# Nanobody mutations at the surface of an archaeal thioredoxin

A tryptophan directly ahead of the Cys-Pro-Phe-Cys motif marks this site on a thioredoxin family protein from a Thermoplasmata archaeon. The binder was a 116-residue nanobody, numbered sequentially rather than by an antibody scheme. All structures and interface effects described here were computed, not measured.

Target sequence: MEKWGAEAFQGNRLDRPGDWGICFLADWCPFCRAYVRVFKKLDGAAPFPLAIADVTDLDSPLWDSFHIDVVPTLVAFRDGKAIWRKDGERMVGLTARDLDELRKALAR

Starting nanobody: QVQLVESGGGLVRTGGSLRLSCAASGSDSSIGRVKWYRQAPGLQREWIATILSNGYVKYASSVEGRFTGSRENEETVYLYLNNLEPEDTAVYYCEVYIRALREKYWGQGTQVTVSS

Predicted starting complex, target first:
């Protein structure tokens, strides 16, 4: 599973064609450390590639470009455009169900 | 319009404690990520903590273990300052993302003065 910084993006767009499930993660966040195991486990189950957008650096422009309020945050991209998003929930973060919702968004 | 107000500063002795607040008011003033900064006279502004919308807090090493951030609700966060030292004397600011506006706002600051 690839791990990308701001170089993979231009503003609020992914600089790649096709469908992607991308999770914005920071190494210092406990909810991110918990979710990364779930996210990596589900990589082989998704009909589209998954990647990590690394926002460990609080100076990363991704915080502002995507208006990140919380990590982890899961985003569906189609041909560079964010078409669906789920911000991690208070006390929970993200779950495998959230990837199912992303898959449904990309099936349209 | 959204208004952002810091409060809770004051004069306290070394070893004392204060609770700072950062509150947004106005129509649809739900706050997302909040950053706390401080600036002592003649020095550069220093980042001290970031409070995520889920309540998780990342601290600067200079304040870790002494300061505690928390989210009270959709419009208000706190920064608890404990075991204060004279070196903590500064104006404390919050930078807040307002979700509906997708913009950052700064408060006017609240003065913390720690006497020996």
């Amino acid at each position: 599973m690839e791990k990308w910084g701001a170089e993979a993006f231009q503003g609020n767009r992914l600089d790649r064609p096709g469908d992607w499930g991308i999770c914005f993660l920071a190494d210092w966040c406990p909810f991110c450390r918990a979710y990364v195991r779930v996210f990596k486990k589900l990589d082989g189950a998704a009909p589209f590639p998954l990647a990590i957008a690394d926002v460990t650096d609080l100076d990363s422009p991704l915080w502002d470009s995507f208006h990140i309020d919380v990590v982890p945050t899961l985003v569906a991209f189609r041909d560079g455009k964010a078409i669906w998003r789920k911000d991690g929930e208070r006390m929970v973060g993200l779950t495998a169900r959230d990837l199912d919702e992303l898959r449904k968004a990309l099936a349209r | 319009q959204v208004q952002l107000v810091e409060s809770g500063g004051g004069l306290v002795r070394t070893g004392g404690s204060l609770r700072l607040s950062c509150a947004a008011s106005g129509s649809d003033s739900s706050i997302g990520r909040v950053k706390w900064y401080r600036q002592a006279p003649g020095l550069q502004r220093e980042w001290i903590a970031t409070i995520l919308s889920n309540g998780y807090v990342k601290y600067a090493s200079s304040v870790e273990g002494r300061f505690t951030g928390s989210r009270e609700n959709e419009e208000t966060v706190y920064l608890y300052l404990n075991n204060l030292e004279p070196e903590d004397t500064a104006v404390y600011y919050c930078e807040v993302y307002i979700r509906a506006l997708r913009e950052k706002y700064w408060g006017q600051g609240t003065q913390v003065t720690v006497s020996s």

Initially, the binder's CDR2 lay against target W28, C29 and P30 and reached D69, V70 and R90. Binder R33 in CDR1 met the target's helical W63 and D64, CDR3 contacted target D64, H67 and D69, and framework W47 touched target L58. Every mutation below was in the binder and was made on the current lead, the best design up to that point.

## 1. D28G

Binder D28, in CDR1, had no persistent target contact. The D28G mutant was predicted to keep the binding strength of the current lead and was not adopted. Glycine made no steady contact either, suggesting that the acid contributed little.

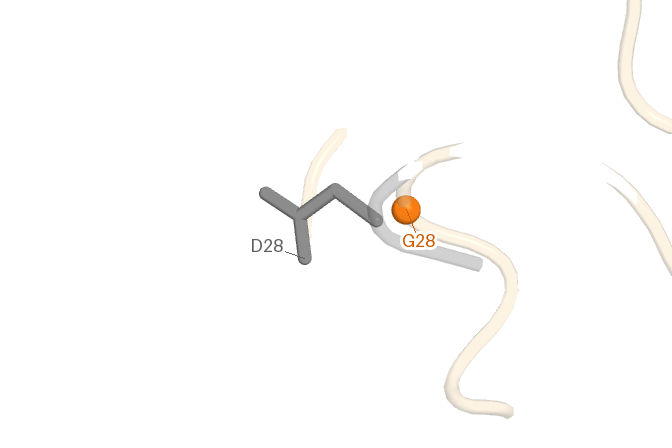
D28G, with no target residue near enough to draw; close-ups show old side chains in gray, new ones in orange and target residues in blue. The close-ups each come from a single predicted structure, whose polar contacts are dashed; some don't hold up in repeat predictions, and the text doesn't count them.

## 2. N54P

Binder N54, in CDR2, rested against target V70 and R90. N54P was flagged for a predicted affinity loss and dropped. It could not be placed reliably on the target. Proline restricts the backbone and lacks an amide hydrogen, so it may have distorted the turn.

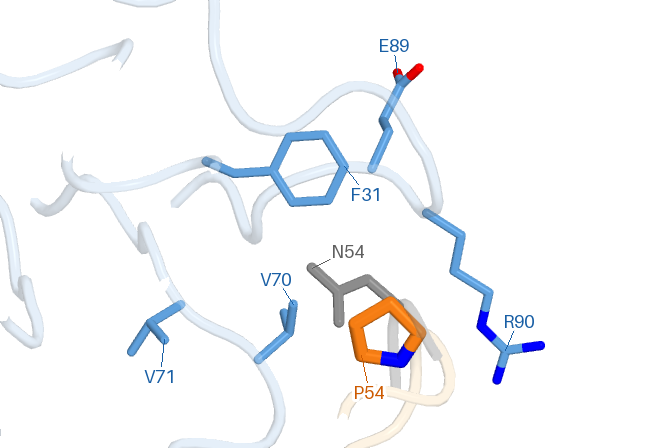
N54P beside target V70, V71 and R90.

## 3. Y56F/K58F

In CDR2, Y56 covered target W28, C29 and P30 and hydrogen-bonded to the W28 backbone, while K58 leaned on W28. The double mutant underperformed the current lead in the prediction and was discarded. No dependable binding geometry emerged. Losing the tyrosine hydroxyl was a plausible cause, but the ring at 58 could also have been responsible.

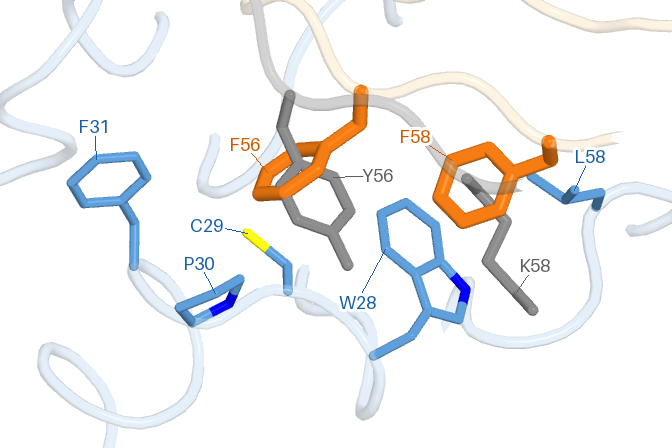
Y56F/K58F near target W28, C29, P30 and L58.

## 4. S53I/K58L

Binder S53, in CDR2, touched target D69 and hydrogen-bonded to its backbone through both main chain and side chain; K58 lay on target W28. The mutant's modelled interaction matched the current lead's, so the lead stayed. I53 kept the main-chain bond and traded the hydroxyl's bond for contact with V70. The new leucine touched target W28 and L58. Nonpolar packing may have offset the polar loss.

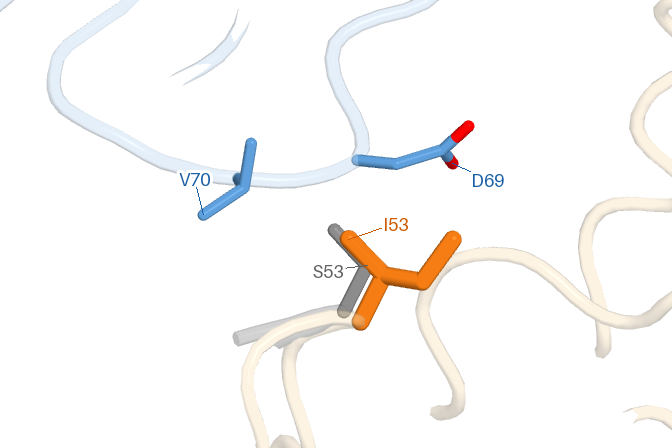
S53I beside target D69 and V70.

## 5. K58S

This mutation shortened the lysine that lay against target W28. The prediction pointed to an affinity loss, and K58 was retained. The mutant's placement was uncertain. Serine was probably too short to cover the indole as a larger side chain could.

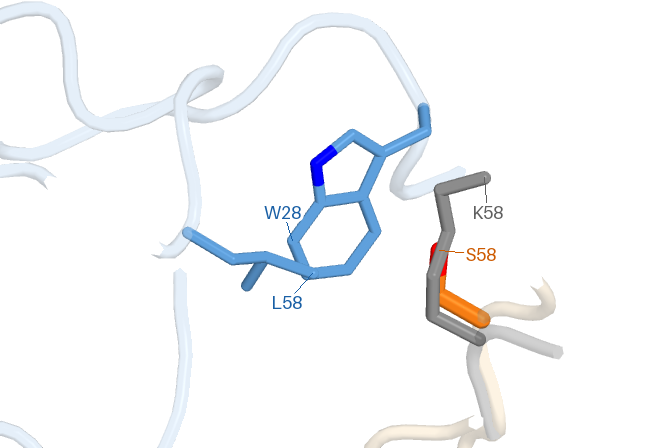
K58S near target W28 and L58.

## 6. S53N

Asparagine replaced the serine hydrogen-bonded to the backbone of target D69. The mutant was computed to perform like the current lead and was not taken forward. N53 kept the main-chain bond and the packing on D69 without the side-chain bond, suggesting that the hydroxyl was dispensable.

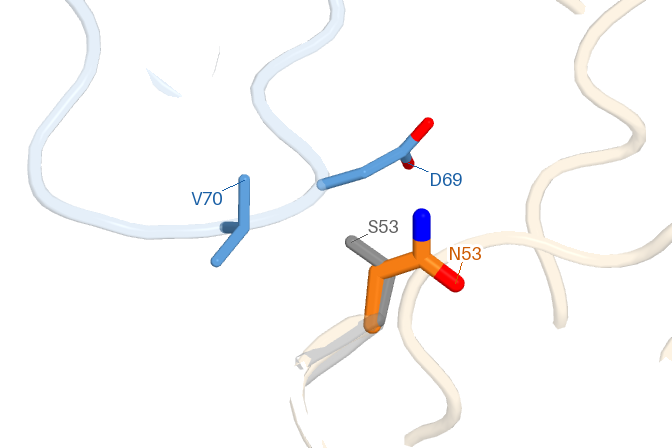
S53N beside target D69 and V70.

## 7. T50V/R102N

Binder T50, in CDR2, only grazed target L58, and R102, in CDR3, rested on target H67. The predicted interaction gained strength, and this mutant became the current lead. V50 packed against target L58, while N102 stayed on H67. Swapping a hydroxyl for a methyl plausibly suited the neighbouring leucine, although neither mutation was tested alone.

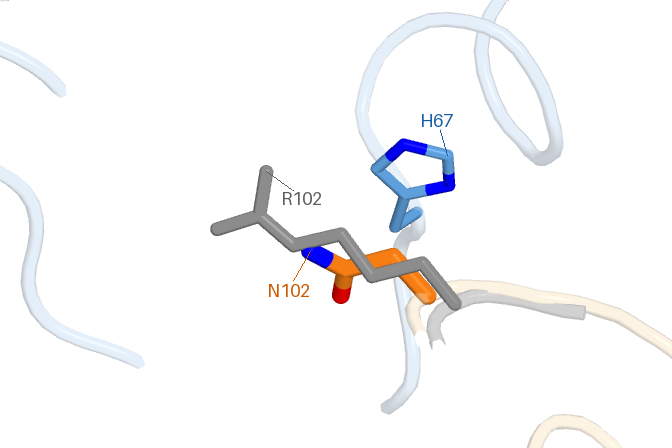
R102N beside target H67.

## 8. G32A/K58Y

Binder G32, in CDR1, brushed target D69, and K58 now touched both target W28 and L58. The pair was flagged for a large predicted affinity loss and rejected. No trustworthy complex was obtained. An added methyl near D69 or a bulky ring near W28 might have disturbed the fit; this mutant could not distinguish them.

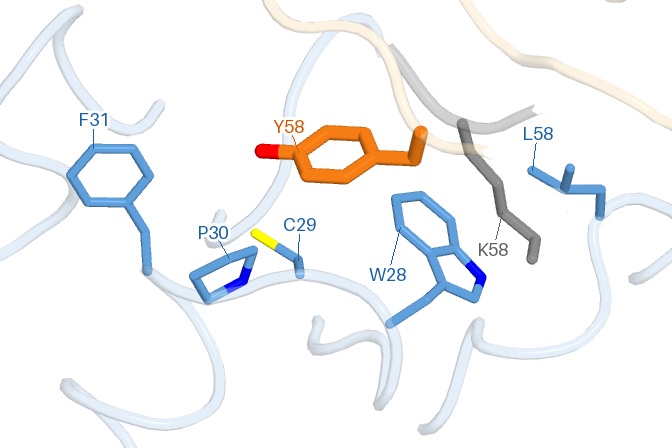
K58Y near target W28, P30 and L58.

## 9. R33G/N102S

Binder R33 formed a salt bridge with target D64, hydrogen-bonded to the W63 and I68 backbones, and contacted W63 and D69. N102 lay on target H67. In the model, the mutant fell short of the current lead and was set aside. Its position on the target was unresolved. Removing the well-connected arginine was the likelier cause, though N102S may have contributed.

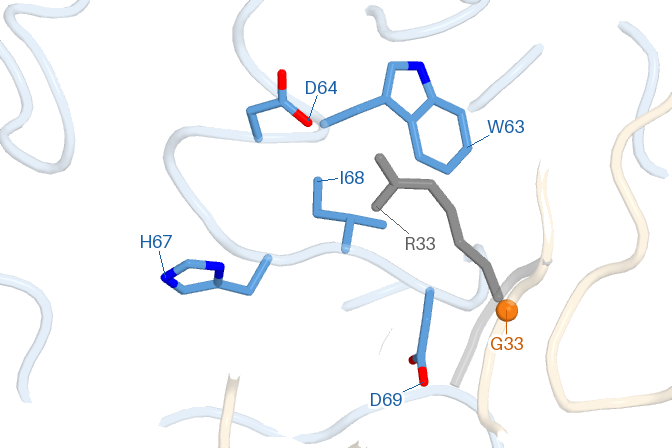
R33G near target W63, D64, I68 and D69.

## 10. R33K/S53I

These mutations replaced the arginine bridging to target D64 and the serine bonded to target D69. The modelled interaction lost strength, leaving the current lead in place. K33 kept the I68 backbone bond but paired with D69 instead of D64 and lost the bond to W63. I53 again reached V70. Binder L52 lost contact with W63, and binder R99 approached the like-charged target R85. Since S53I had been tolerated in mutant 4, the likelier problem was that lysine could not reproduce arginine's spread of hydrogen bonds.

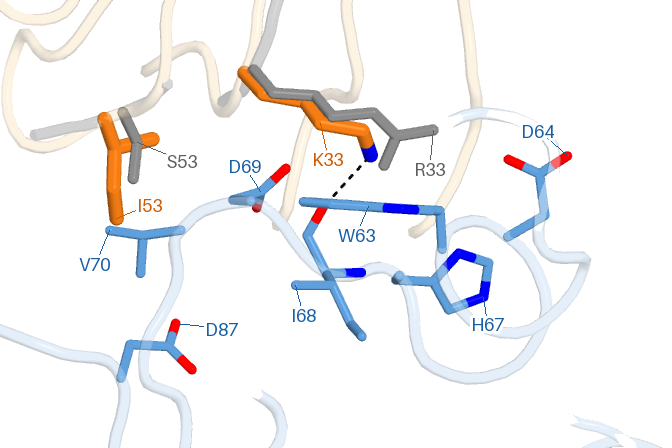
R33K/S53I among target W63, D64, I68, D69 and V70.

## 11. S53G

This mutation removed the serine side chain that lay against target D69. It was flagged for a predicted affinity gain and became the current lead. G53 kept the main-chain bond to D69, but the side-chain contacts disappeared, as did binder L52's contact with target V70. The contacts alone did not explain the gain; glycine may have let the turn adopt a less strained shape.

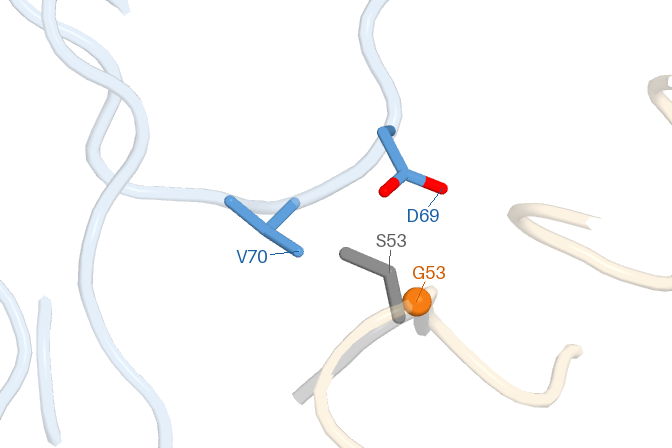
S53G beside target D69 and V70.

## 12. Y97L/E103R

In CDR3, Y97 lay against target H67, while E103 had no lasting target contact. The double mutant outperformed the current lead computationally and replaced it. L97 touched both H67 and D69, and R103 made no steady contact. Binder R33 gained packing on D69, and the backbones of binder G53 and N102 gained hydrogen bonds to D69 and H67, respectively. The smaller leucine may have allowed closer seating, or the charge reversal may have suited this acidic patch; their effects were not separated.

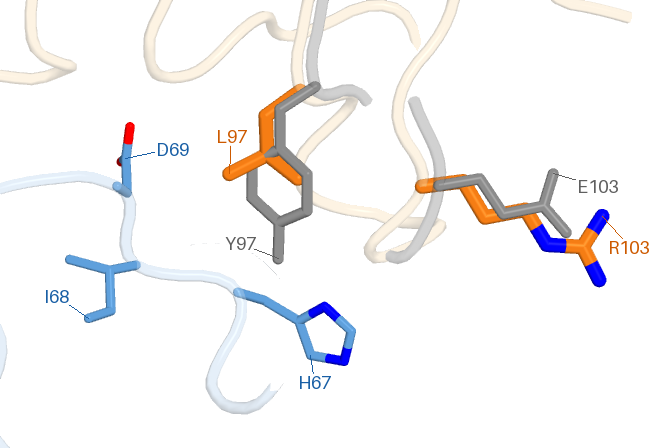
Y97L/E103R with target H67, I68 and D69.

## 13. G55D

Binder G55, in CDR2, made no steady contact with the target. Predicted binding strength stayed near that of the current lead, which was kept. D55 formed a salt bridge with target R90, but binder G53 lost its newly gained bond to D69. The two changes may have cancelled.

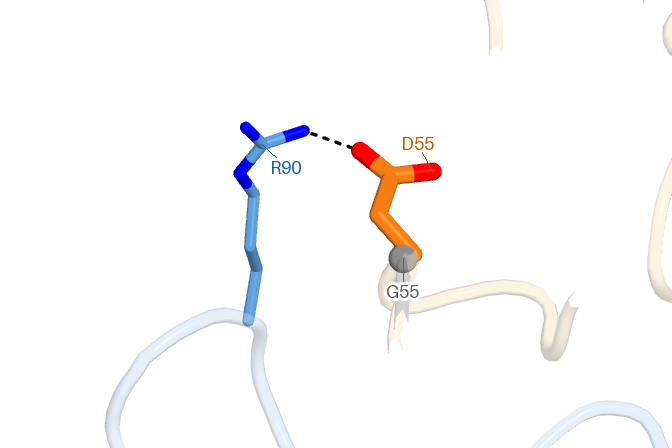
G55D beside target R90.

## 14. G53S

This mutation restored serine where glycine held target D69 through its backbone. The model indicated an affinity loss, so G53 stayed. S53 made side-chain hydrogen bonds to D69, but binder R99 switched from D69 to target D87, close to the like-charged R85, and binder N102 lost its backbone bond to H67. Serine may have competed with CDR3 for D69.

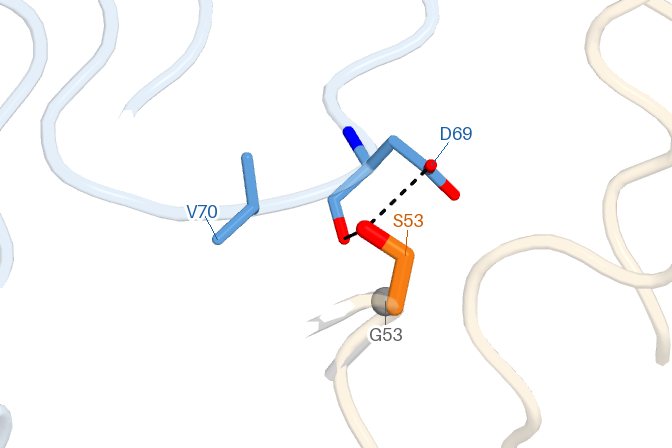
G53S beside target D69 and V70.

## 15. S30D/K58Y

Binder S30, in CDR1, had no persistent contact, while K58 touched target W28 and L58. The mutant was predicted to perform like the current lead and was not adopted. D30 remained uninvolved, and Y58 touched only W28, which binder V50 now also reached. Binder R33 lost its bond to I68, G53 lost a bond to D69, and binder E95 neared the like-charged target D64. Tolerance of tyrosine here cast suspicion on G32A in mutant 8, although the backgrounds differed.

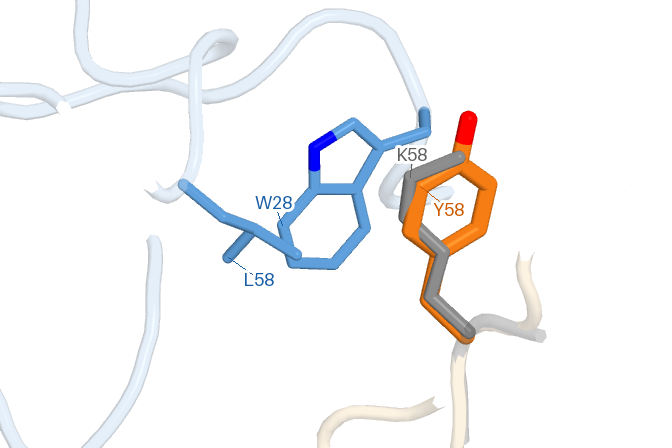
K58Y beside target W28 and L58.

## 16. R33Y/K58L

Binder R33 linked target D64 and the I68 backbone, and K58 spanned target W28 and L58. The predicted interaction weakened sharply, and the mutant was discarded. Y33 still touched W63 and D69 and kept its backbone bond to D69, but lost the D64 salt bridge and the I68 bond. The leucine touched only W28. With K58L tolerated in mutant 4, the loss of arginine's polar contacts was the likelier cause.

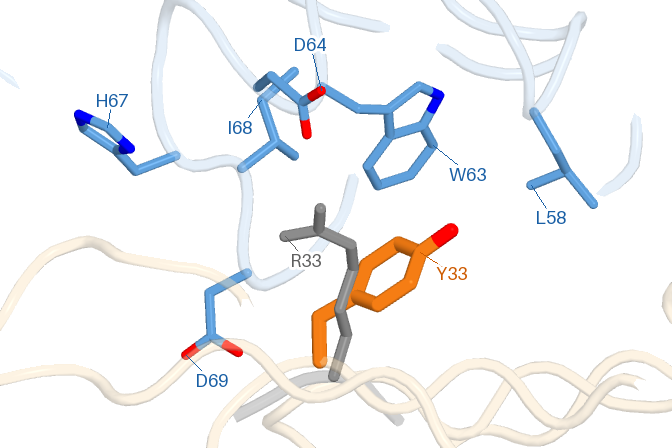
R33Y near target W63, D64, I68 and D69.

## 17. D28G/S30D

Neither of these CDR1 residues steadily touched the target. The computed affinity was essentially unchanged, and the current lead stood. Neither replacement made a lasting contact, and binder G53 lost a bond to D69 without evident cost.

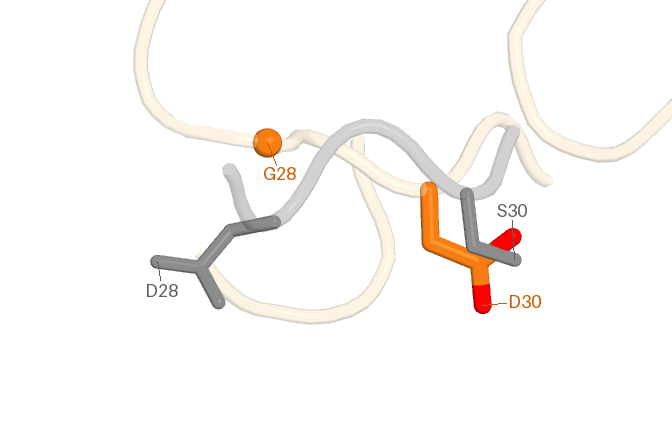
D28G/S30D, with no target residue near enough to draw.

## The final design and what the target wants

The best design was mutant 12, carrying T50V/S53G/Y97L/R102N/E103R. It was predicted to bind far better than the start, with moderate confidence in the modelled interface.

Final nanobody: QVQLVESGGGLVRTGGSLRLSCAASGSDSSIGRVKWYRQAPGLQREWIAVILGNGYVKYASSVEGRFTGSRENEETVYLYLNNLEPEDTAVYYCEVLIRALNRKYWGQGTQVTVSS

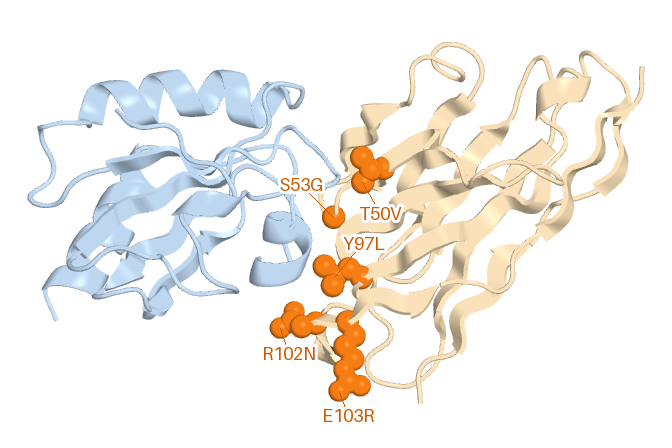
The final complex, with the target in pale blue, the binder in pale orange and side chains that differ from the start as orange spheres.

The predictions favored arginine at binder 33, linking target D64 to the I68 backbone while lying on W63. Around that acidic patch, binder R99 and K104 paired with target D69 and D64, and L97 and N102 sat against H67, though each of the last two arrived with another mutation. Glycine was preferred at binder 53, where the backbone held D69.

On the nonpolar side, the predictions favored covering target W28 with binder L52, Y56 and a sizeable side chain at 58, where lysine, leucine and tyrosine each appeared workable. Binder W47 and V50 supplied hydrophobic contact with target L58.

The models argued against proline at binder 54 and serine at 58 and, less directly, against replacing G32, R33 or Y56. Changes at binder 28 and 30, and a salt bridge from 55 to target R90, offered no predicted benefit.